Biochemist: An arginine in a surface loop of the target lies against a tryptophan of the binder. Which proteins are these?

Structural biologist: The target is low molecular weight phosphotyrosine protein phosphatase, and the binder is a nanobody. Every structure and change in binding here is a prediction, not a measurement.

Biochemist: The target sequence is MAQGSGKSVLFVCLGNICRSPIAEAVFRKLVTDAGTSKEWSIDSAATSDWNVGSSPDSRALKCLKSHGIETAHRAQQITRDDFLSYDYILCMDESNLRDLKRKGSQVQNSKAKIELLGSYDPQKKLIIEDPYYGRDEDFETVYQQCIRCCKSFLERT

The starting nanobody is QVQLVESGGGLVQPGGSLRLSCAASGFTFEDYYMNWYRQVPGQGLEWVTSINLNSRAVYADSVKGRFTVSRDNPKSTVSLQMNSLKPEDTGVYYCMATDYVYVSDSHWGQGTQVTVSS

Numbering runs sequentially along each chain, without an antibody scheme. Every swap is in the binder, and we judge each design against the parent sequence, the best so far. Compare p.Arg56Leu, in CDR2, with that parent: which is predicted to bind more tightly?

Structural biologist: Arg56 forms a salt bridge with the target's Asp82, hydrogen-bonds to Gln76 and the Gln77 backbone, and packs against Gln76. The parent is predicted to bind far more tightly. Leucine yields no reliable pose, probably because it offers neither the charge nor the hydrogen bonds.

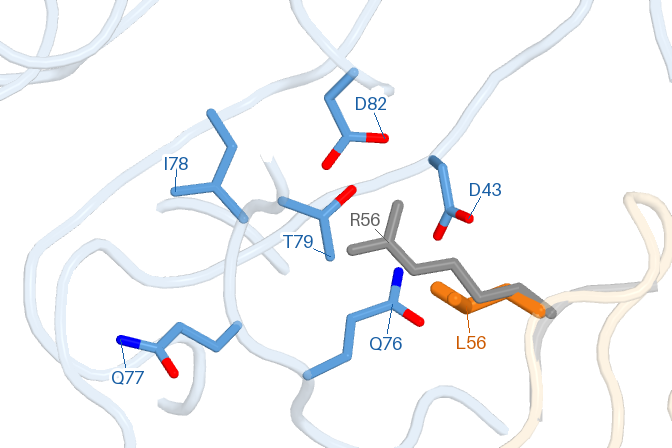
The p.Arg56Leu swap overlaid on the parent pose near target Gln76, Gln77 and Asp82, with the old side chain gray, the new one orange and target residues blue. Only one of the repeated predictions is pictured each time, with dashes for its possible hydrogen bonds; the discussion ignores those that don't recur across predictions.

Biochemist: What affinity change is expected from p.Asn54Asp with p.Arg56Ile?

Structural biologist: Asn54, also in CDR2, hydrogen-bonds to the backbone of target Ile42, while Arg56 holds Gln76, Gln77 and Asp82. A large decrease is expected, with no dependable pose. Removing a positive charge and adding a negative one near target Asp43 and Asp82 may both hurt.

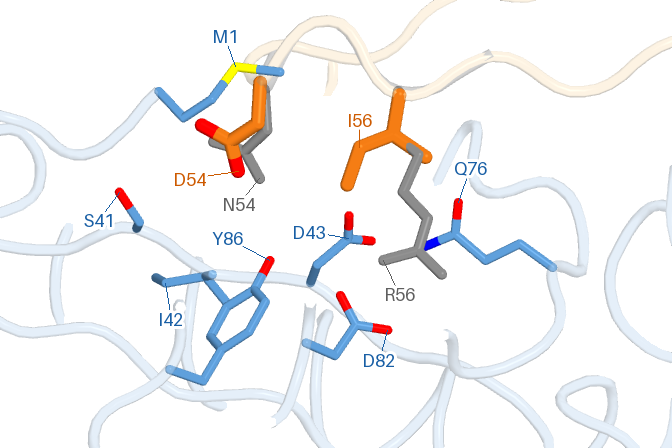
The p.Asn54Asp and p.Arg56Ile swaps overlaid on the parent pose near target Ile42, Asp43 and Asp82.

Biochemist: My colleague thinks p.Tyr102Trp, in CDR3, is predicted to bind more poorly than the parent. Is that so?

Structural biologist: Tyr102 only grazes the target's Lys29, Asp33 and Glu70. Yes, binding is predicted to weaken, and the pose becomes uncertain. Such light contacts don't explain the loss.

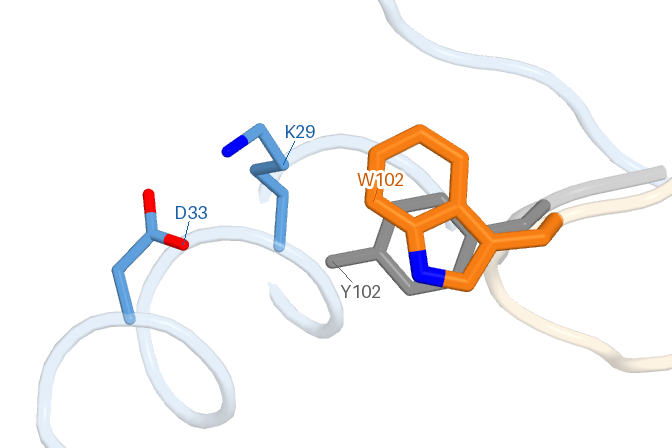
The p.Tyr102Trp swap beside target Lys29 and Asp33.

Biochemist: How should p.Thr98Tyr rank?

Structural biologist: Thr98, in CDR3, rests against target Ala72. The design ranks far below the parent in predicted binding, with no trustworthy pose. An aromatic ring may be too bulky here.

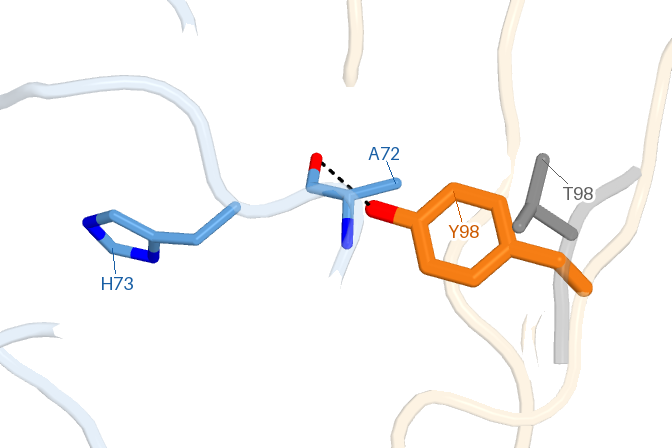
The p.Thr98Tyr swap beside target Ala72 and His73.

Biochemist: Which is expected to bind more tightly, the parent or p.Tyr33Trp with p.Asn52Ile?

Structural biologist: Tyr33, in CDR1, lies against target Ala72 and His73, and Asn52, in CDR2, hydrogen-bonds to target Asp43. The parent leads by a wide predicted margin. The design finds no convincing pose. Isoleucine cannot make that hydrogen bond and tryptophan may crowd the loop, but their effects can't be separated.

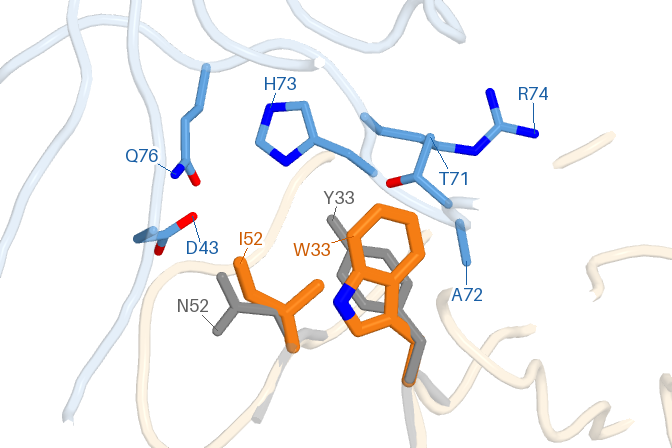
The p.Tyr33Trp and p.Asn52Ile swaps overlaid on the parent pose near target Asp43, Ala72 and His73.

Biochemist: What change is expected from p.Val101Leu?

Structural biologist: Val101, in CDR3, packs against Arg28, Lys29 and Thr32 on a target helix. Affinity is expected to increase, so this becomes the parent sequence. Leucine only brushes Thr32 and Glu70, leaving the gain unexplained by its contacts.

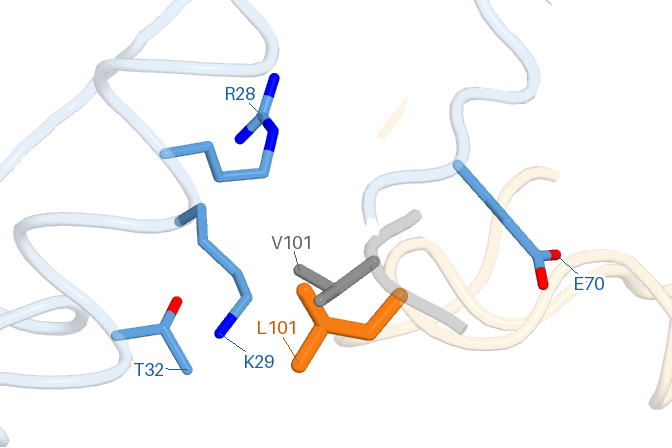
The p.Val101Leu swap among target Arg28, Lys29, Thr32 and Glu70.

Biochemist: Is p.Tyr100Gln predicted to bind more poorly, as my colleague suspects?

Structural biologist: In this parent, Tyr100 of CDR3 lies against target Arg28 and hydrogen-bonds to Thr32. No, the design is predicted to bind more strongly, and it becomes the parent. Glutamine both packs against Arg28 and hydrogen-bonds to it, and the binder's Leu101 now settles against Arg28 too. A slimmer polar side chain may let the loop fit the helix better.

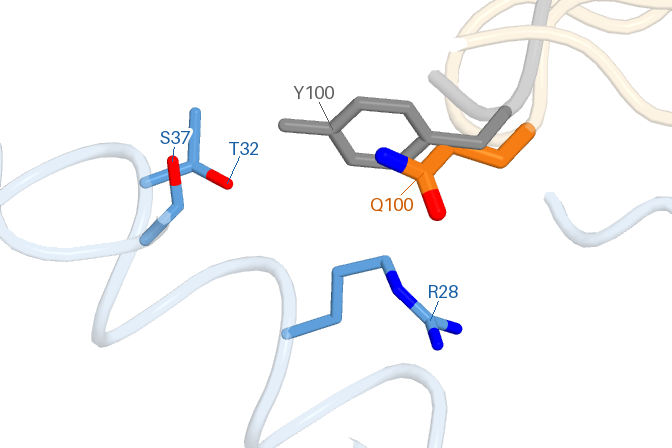
The p.Tyr100Gln swap beside target Arg28 and Thr32.

Biochemist: Where does p.Tyr33Arg with p.Thr98Val rank?

Structural biologist: Both old residues touch target Ala72, and Tyr33 also meets His73. The design ranks above the parent in predicted binding, and both swaps carry forward. Arg33 keeps that packing and adds a hydrogen bond to the Ala72 backbone, while valine, about the size of threonine, still rests on Ala72. The added bond may help, though neither swap is tested alone.

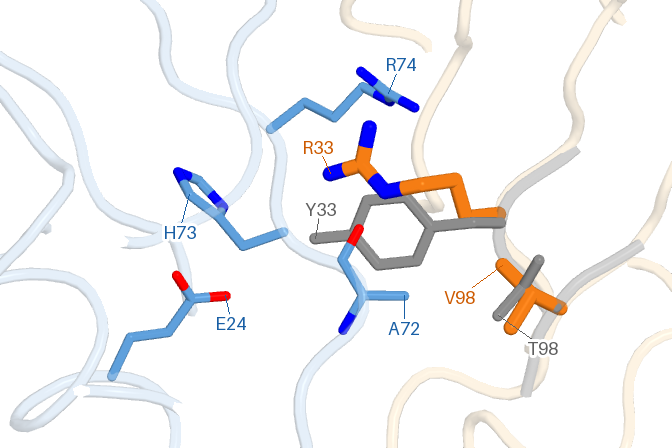
The p.Tyr33Arg and p.Thr98Val swaps beside target Ala72 and His73.

Biochemist: Compare p.Arg56Tyr with the parent: which has the higher predicted affinity?

Structural biologist: Arg56 still engages target Gln76, Gln77 and Asp82. The parent is predicted to be far tighter, and the design has no reliable pose. Tyrosine can hydrogen-bond but, like leucine, lacks a positive charge, which suggests the salt bridge matters.

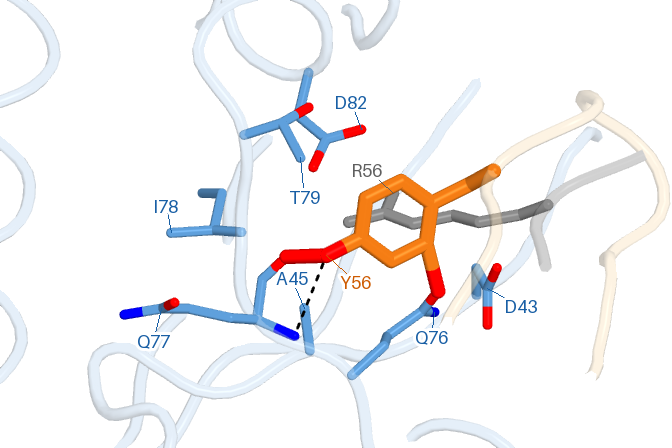
The p.Arg56Tyr swap near target Gln76, Gln77 and Asp82.

Biochemist: What is expected from p.Ser50Gly with p.Arg56Ile?

Structural biologist: Ser50, in CDR2, just reaches target Arg74, and Arg56 has those same partners. Expected affinity falls steeply, and the pose is unresolved. Losing the arginine could account for that, so we learn little about glycine.

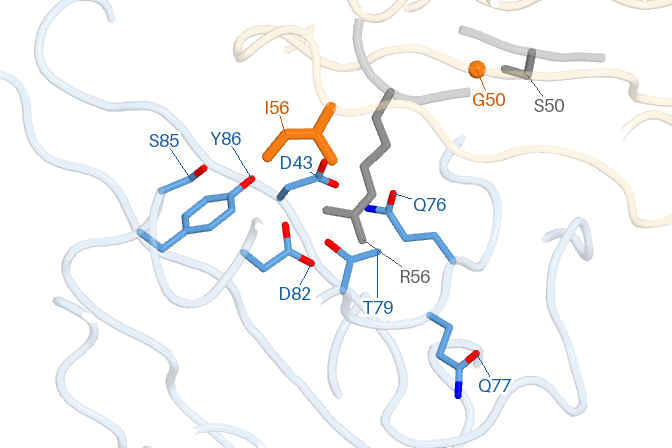
The p.Ser50Gly and p.Arg56Ile swaps, with target Gln76, Gln77 and Asp82.

Biochemist: My colleague expects poorer predicted binding from p.Val58Glu with p.Ser104Thr. Do you agree?

Structural biologist: Val58, in CDR2, packs against target Arg74 and Gln76, while Ser104, in CDR3, skims Glu70. Yes, predicted binding is much poorer, with no dependable pose. Glutamate may place a charge where nonpolar packing fits better, even beside an arginine, but threonine could contribute.

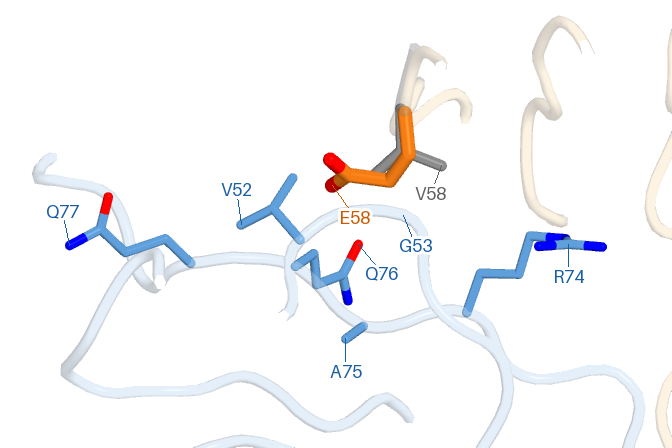
The p.Val58Glu swap beside target Gly53, Arg74 and Gln76.

Biochemist: How should p.Val103Lys rank?

Structural biologist: Val103, in CDR3, makes a backbone hydrogen bond to target Glu70 and packs along Glu70, Thr71 and Ala72. The design falls far below the parent in predicted binding and has no credible pose. Despite the nearby acid, long, flexible lysine may fit this loop less well than a short, branched residue.

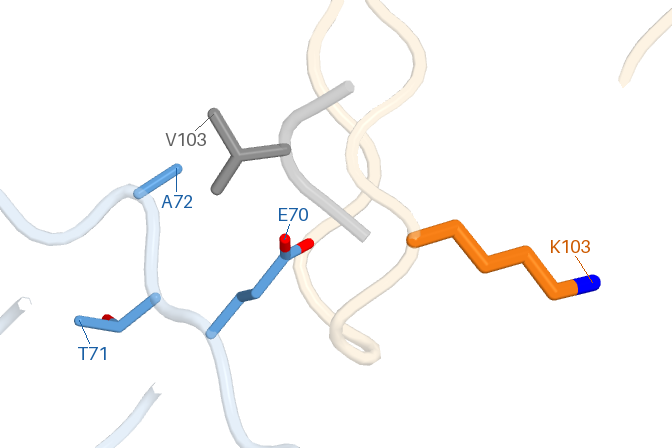
The p.Val103Lys swap overlaid on the parent pose near target Glu70, Thr71 and Ala72.

Biochemist: Which is modelled as the tighter binder, the parent or p.Asn54Phe with p.Tyr102Leu?

Structural biologist: Here Asn54 lightly touches target Ser41, Ile42, Asp43 and Tyr86, and Tyr102 grazes Glu70. The parent is predicted to be much tighter, and the design's placement is uncertain. Phenylalanine may suit that polar strand poorly, though either swap could be responsible.

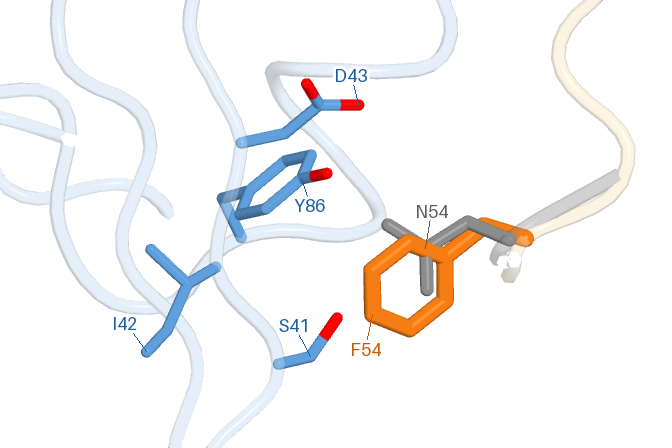
The p.Asn54Phe swap overlaid on the parent pose near target Ser41, Ile42, Asp43 and Tyr86.

Biochemist: What change is expected from p.Ser50Lys with p.Ser104Tyr?

Structural biologist: Ser50 has only slight contact with target Arg74, as does Ser104 with Glu70. A large decrease is expected. The binder docks differently, with Lys50 forming salt bridges to target Asp81 and Asp82, and Tyr104 brushing Gln77 and Lys103. The larger side chains may not fit the original arrangement, and the new bridges apparently don't compensate.

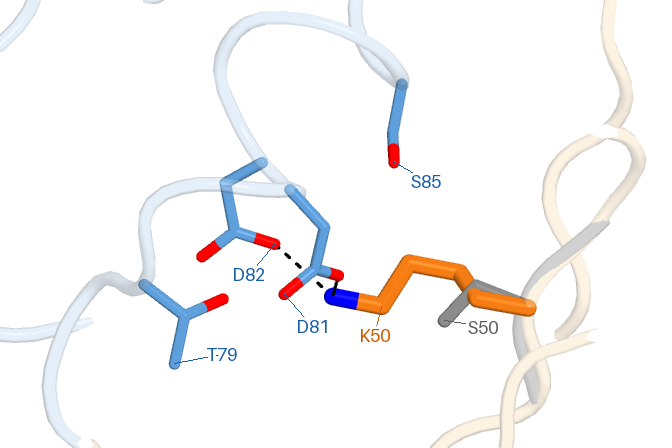
The p.Ser50Lys swap near target Asp81 and Asp82, with the parent overlaid on the new pose.

Biochemist: Is my colleague right that p.Leu101Arg is expected to bind more poorly?

Structural biologist: Leu101 now lies against target Arg28 and Thr32. No, predicted binding is comparable, and the parent keeps leucine. Arginine packs against the same residues, perhaps because its hydrocarbon stem can stand in for leucine.

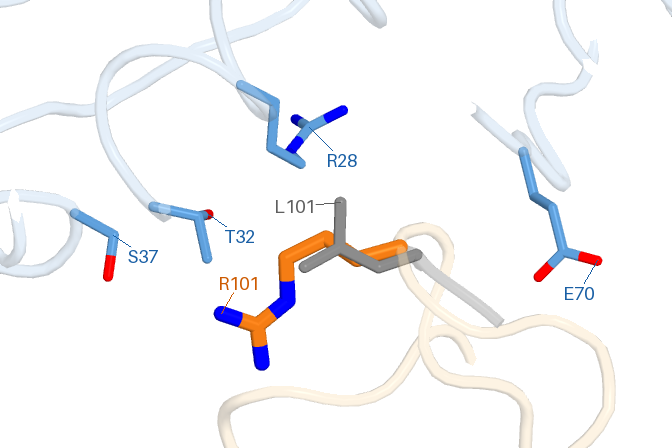
The p.Leu101Arg swap beside target Arg28 and Thr32.

Biochemist: Where does p.Asp99His with p.Val103Thr rank?

Structural biologist: Asp99, in CDR3, grazes target Ala72, while Val103 runs along Glu70 to Ala72 with its backbone bonded to Glu70. The design ranks above the parent in predicted binding and replaces it. His99 still only grazes Ala72. Thr103 keeps the backbone bond and the packing on Thr71 and Ala72, and its side chain now hydrogen-bonds to Glu70. The binder's Gln100 also gains a hydrogen bond to Thr71, plus packing and a backbone-to-backbone bond with Ala72. CDR3 seems better seated, but neither swap can take sole credit.

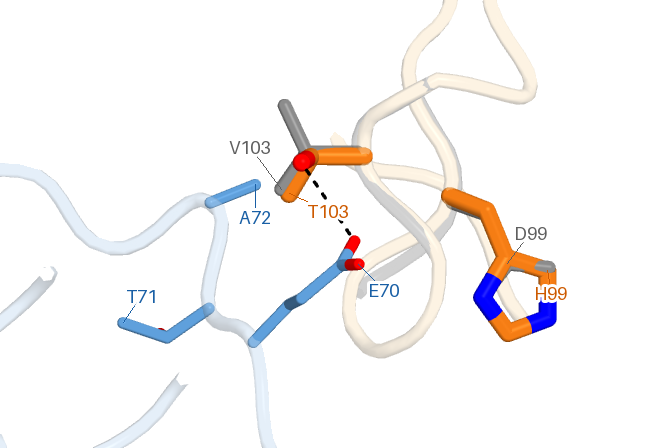
The p.Asp99His and p.Val103Thr swaps beside target Glu70, Thr71 and Ala72.

Biochemist: Compare p.His99Tyr plus p.Leu101Phe with the parent: which is predicted to bind more tightly?

Structural biologist: His99 skims target Ala72, and Leu101 rests on Arg28 and Thr32. The parent is far ahead in predicted affinity, and the design has no reliable pose. Either larger ring might disturb the seating of CDR3.

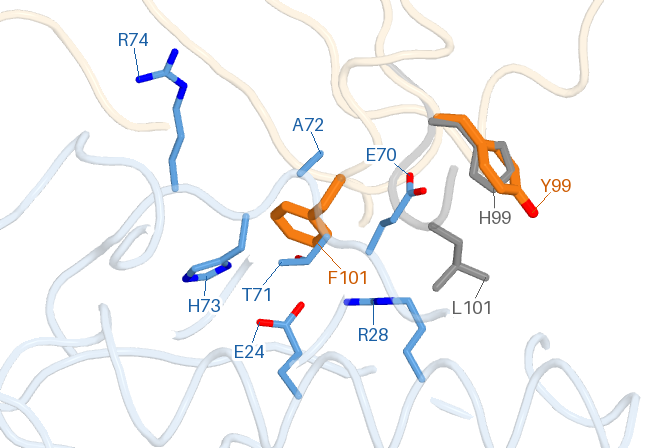
The p.His99Tyr and p.Leu101Phe swaps overlaid on the parent pose near target Arg28 and Ala72.

Biochemist: What is expected from p.Val58Asn with p.His99Tyr?

Structural biologist: Val58 packs against target Gly53, Arg74 and Gln76, with His99 just touching Ala72. Expected affinity drops sharply. Asn58 keeps the Arg74 packing and hydrogen-bonds to the Ala75 backbone, while Tyr99 grazes Thr32. The binder's Glu30 and Asp31 gain salt bridges to target Lys38, and Arg56 a hydrogen bond to Gln76. However, binder Trp47 leaves Gly53, and Gln100 loses its bonds to Thr71 and Ala72. Those losses may outweigh the gains. Tyr99 is a suspect in both designs containing it, but is never isolated.

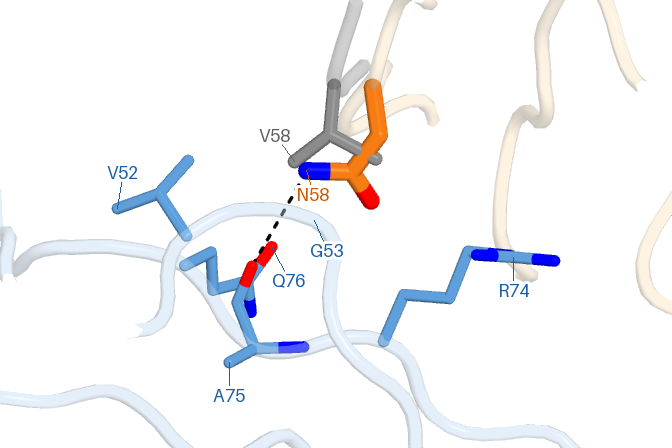
The p.Val58Asn swap beside target Gly53, Arg74, Ala75 and Gln76.

Biochemist: Which design is best overall?

Structural biologist: The one combining p.Tyr33Arg, p.Thr98Val, p.Asp99His, p.Tyr100Gln, p.Val101Leu and p.Val103Thr. It is predicted to bind far better than the starting nanobody, with a confidently modelled interface.

Its sequence is QVQLVESGGGLVQPGGSLRLSCAASGFTFEDYRMNWYRQVPGQGLEWVTSINLNSRAVYADSVKGRFTVSRDNPKSTVSLQMNSLKPEDTGVYYCMAVHQLYTSDSHWGQGTQVTVSS

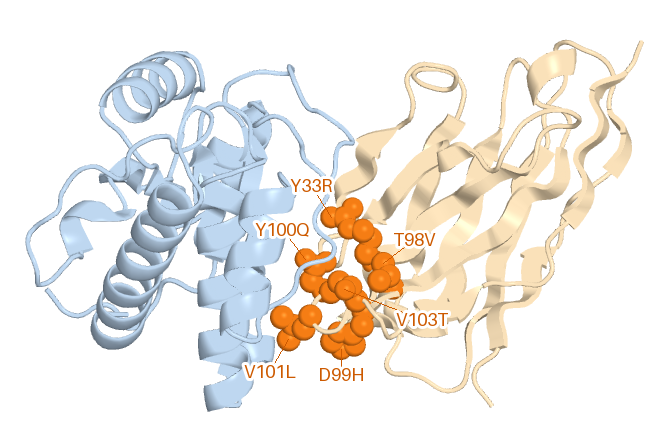
The final complex, with the target pale blue, the binder pale orange and side chains that differ from the start as orange spheres.

Biochemist: So what does this target want from a binder?

Structural biologist: In CDR2, the predictions favor positively charged Arg56 facing target Asp82 and Gln77, and small amides at 52 and 54 for hydrogen bonding to the strand from Ser41 to Asp43. Nonpolar Val58 and framework Trp47 cover target Gly53 and Arg74.

Along the target loop from Glu70 to His73, they favor hydrogen bonding from Arg33, Gln100 and Thr103, with short, branched side chains at 98 and 103. Against the helix at Arg28 and Thr32, leucine or arginine serves at binder position 101.

They argue against replacing Arg56, and against tyrosine at 98, tryptophan at 102 or lysine at 103. Paired swaps also cast doubt on larger rings at 33, 54, 99, 101 and 104, and on polar residues at 58. A new salt bridge is no sign of better predicted binding if the existing fit is lost.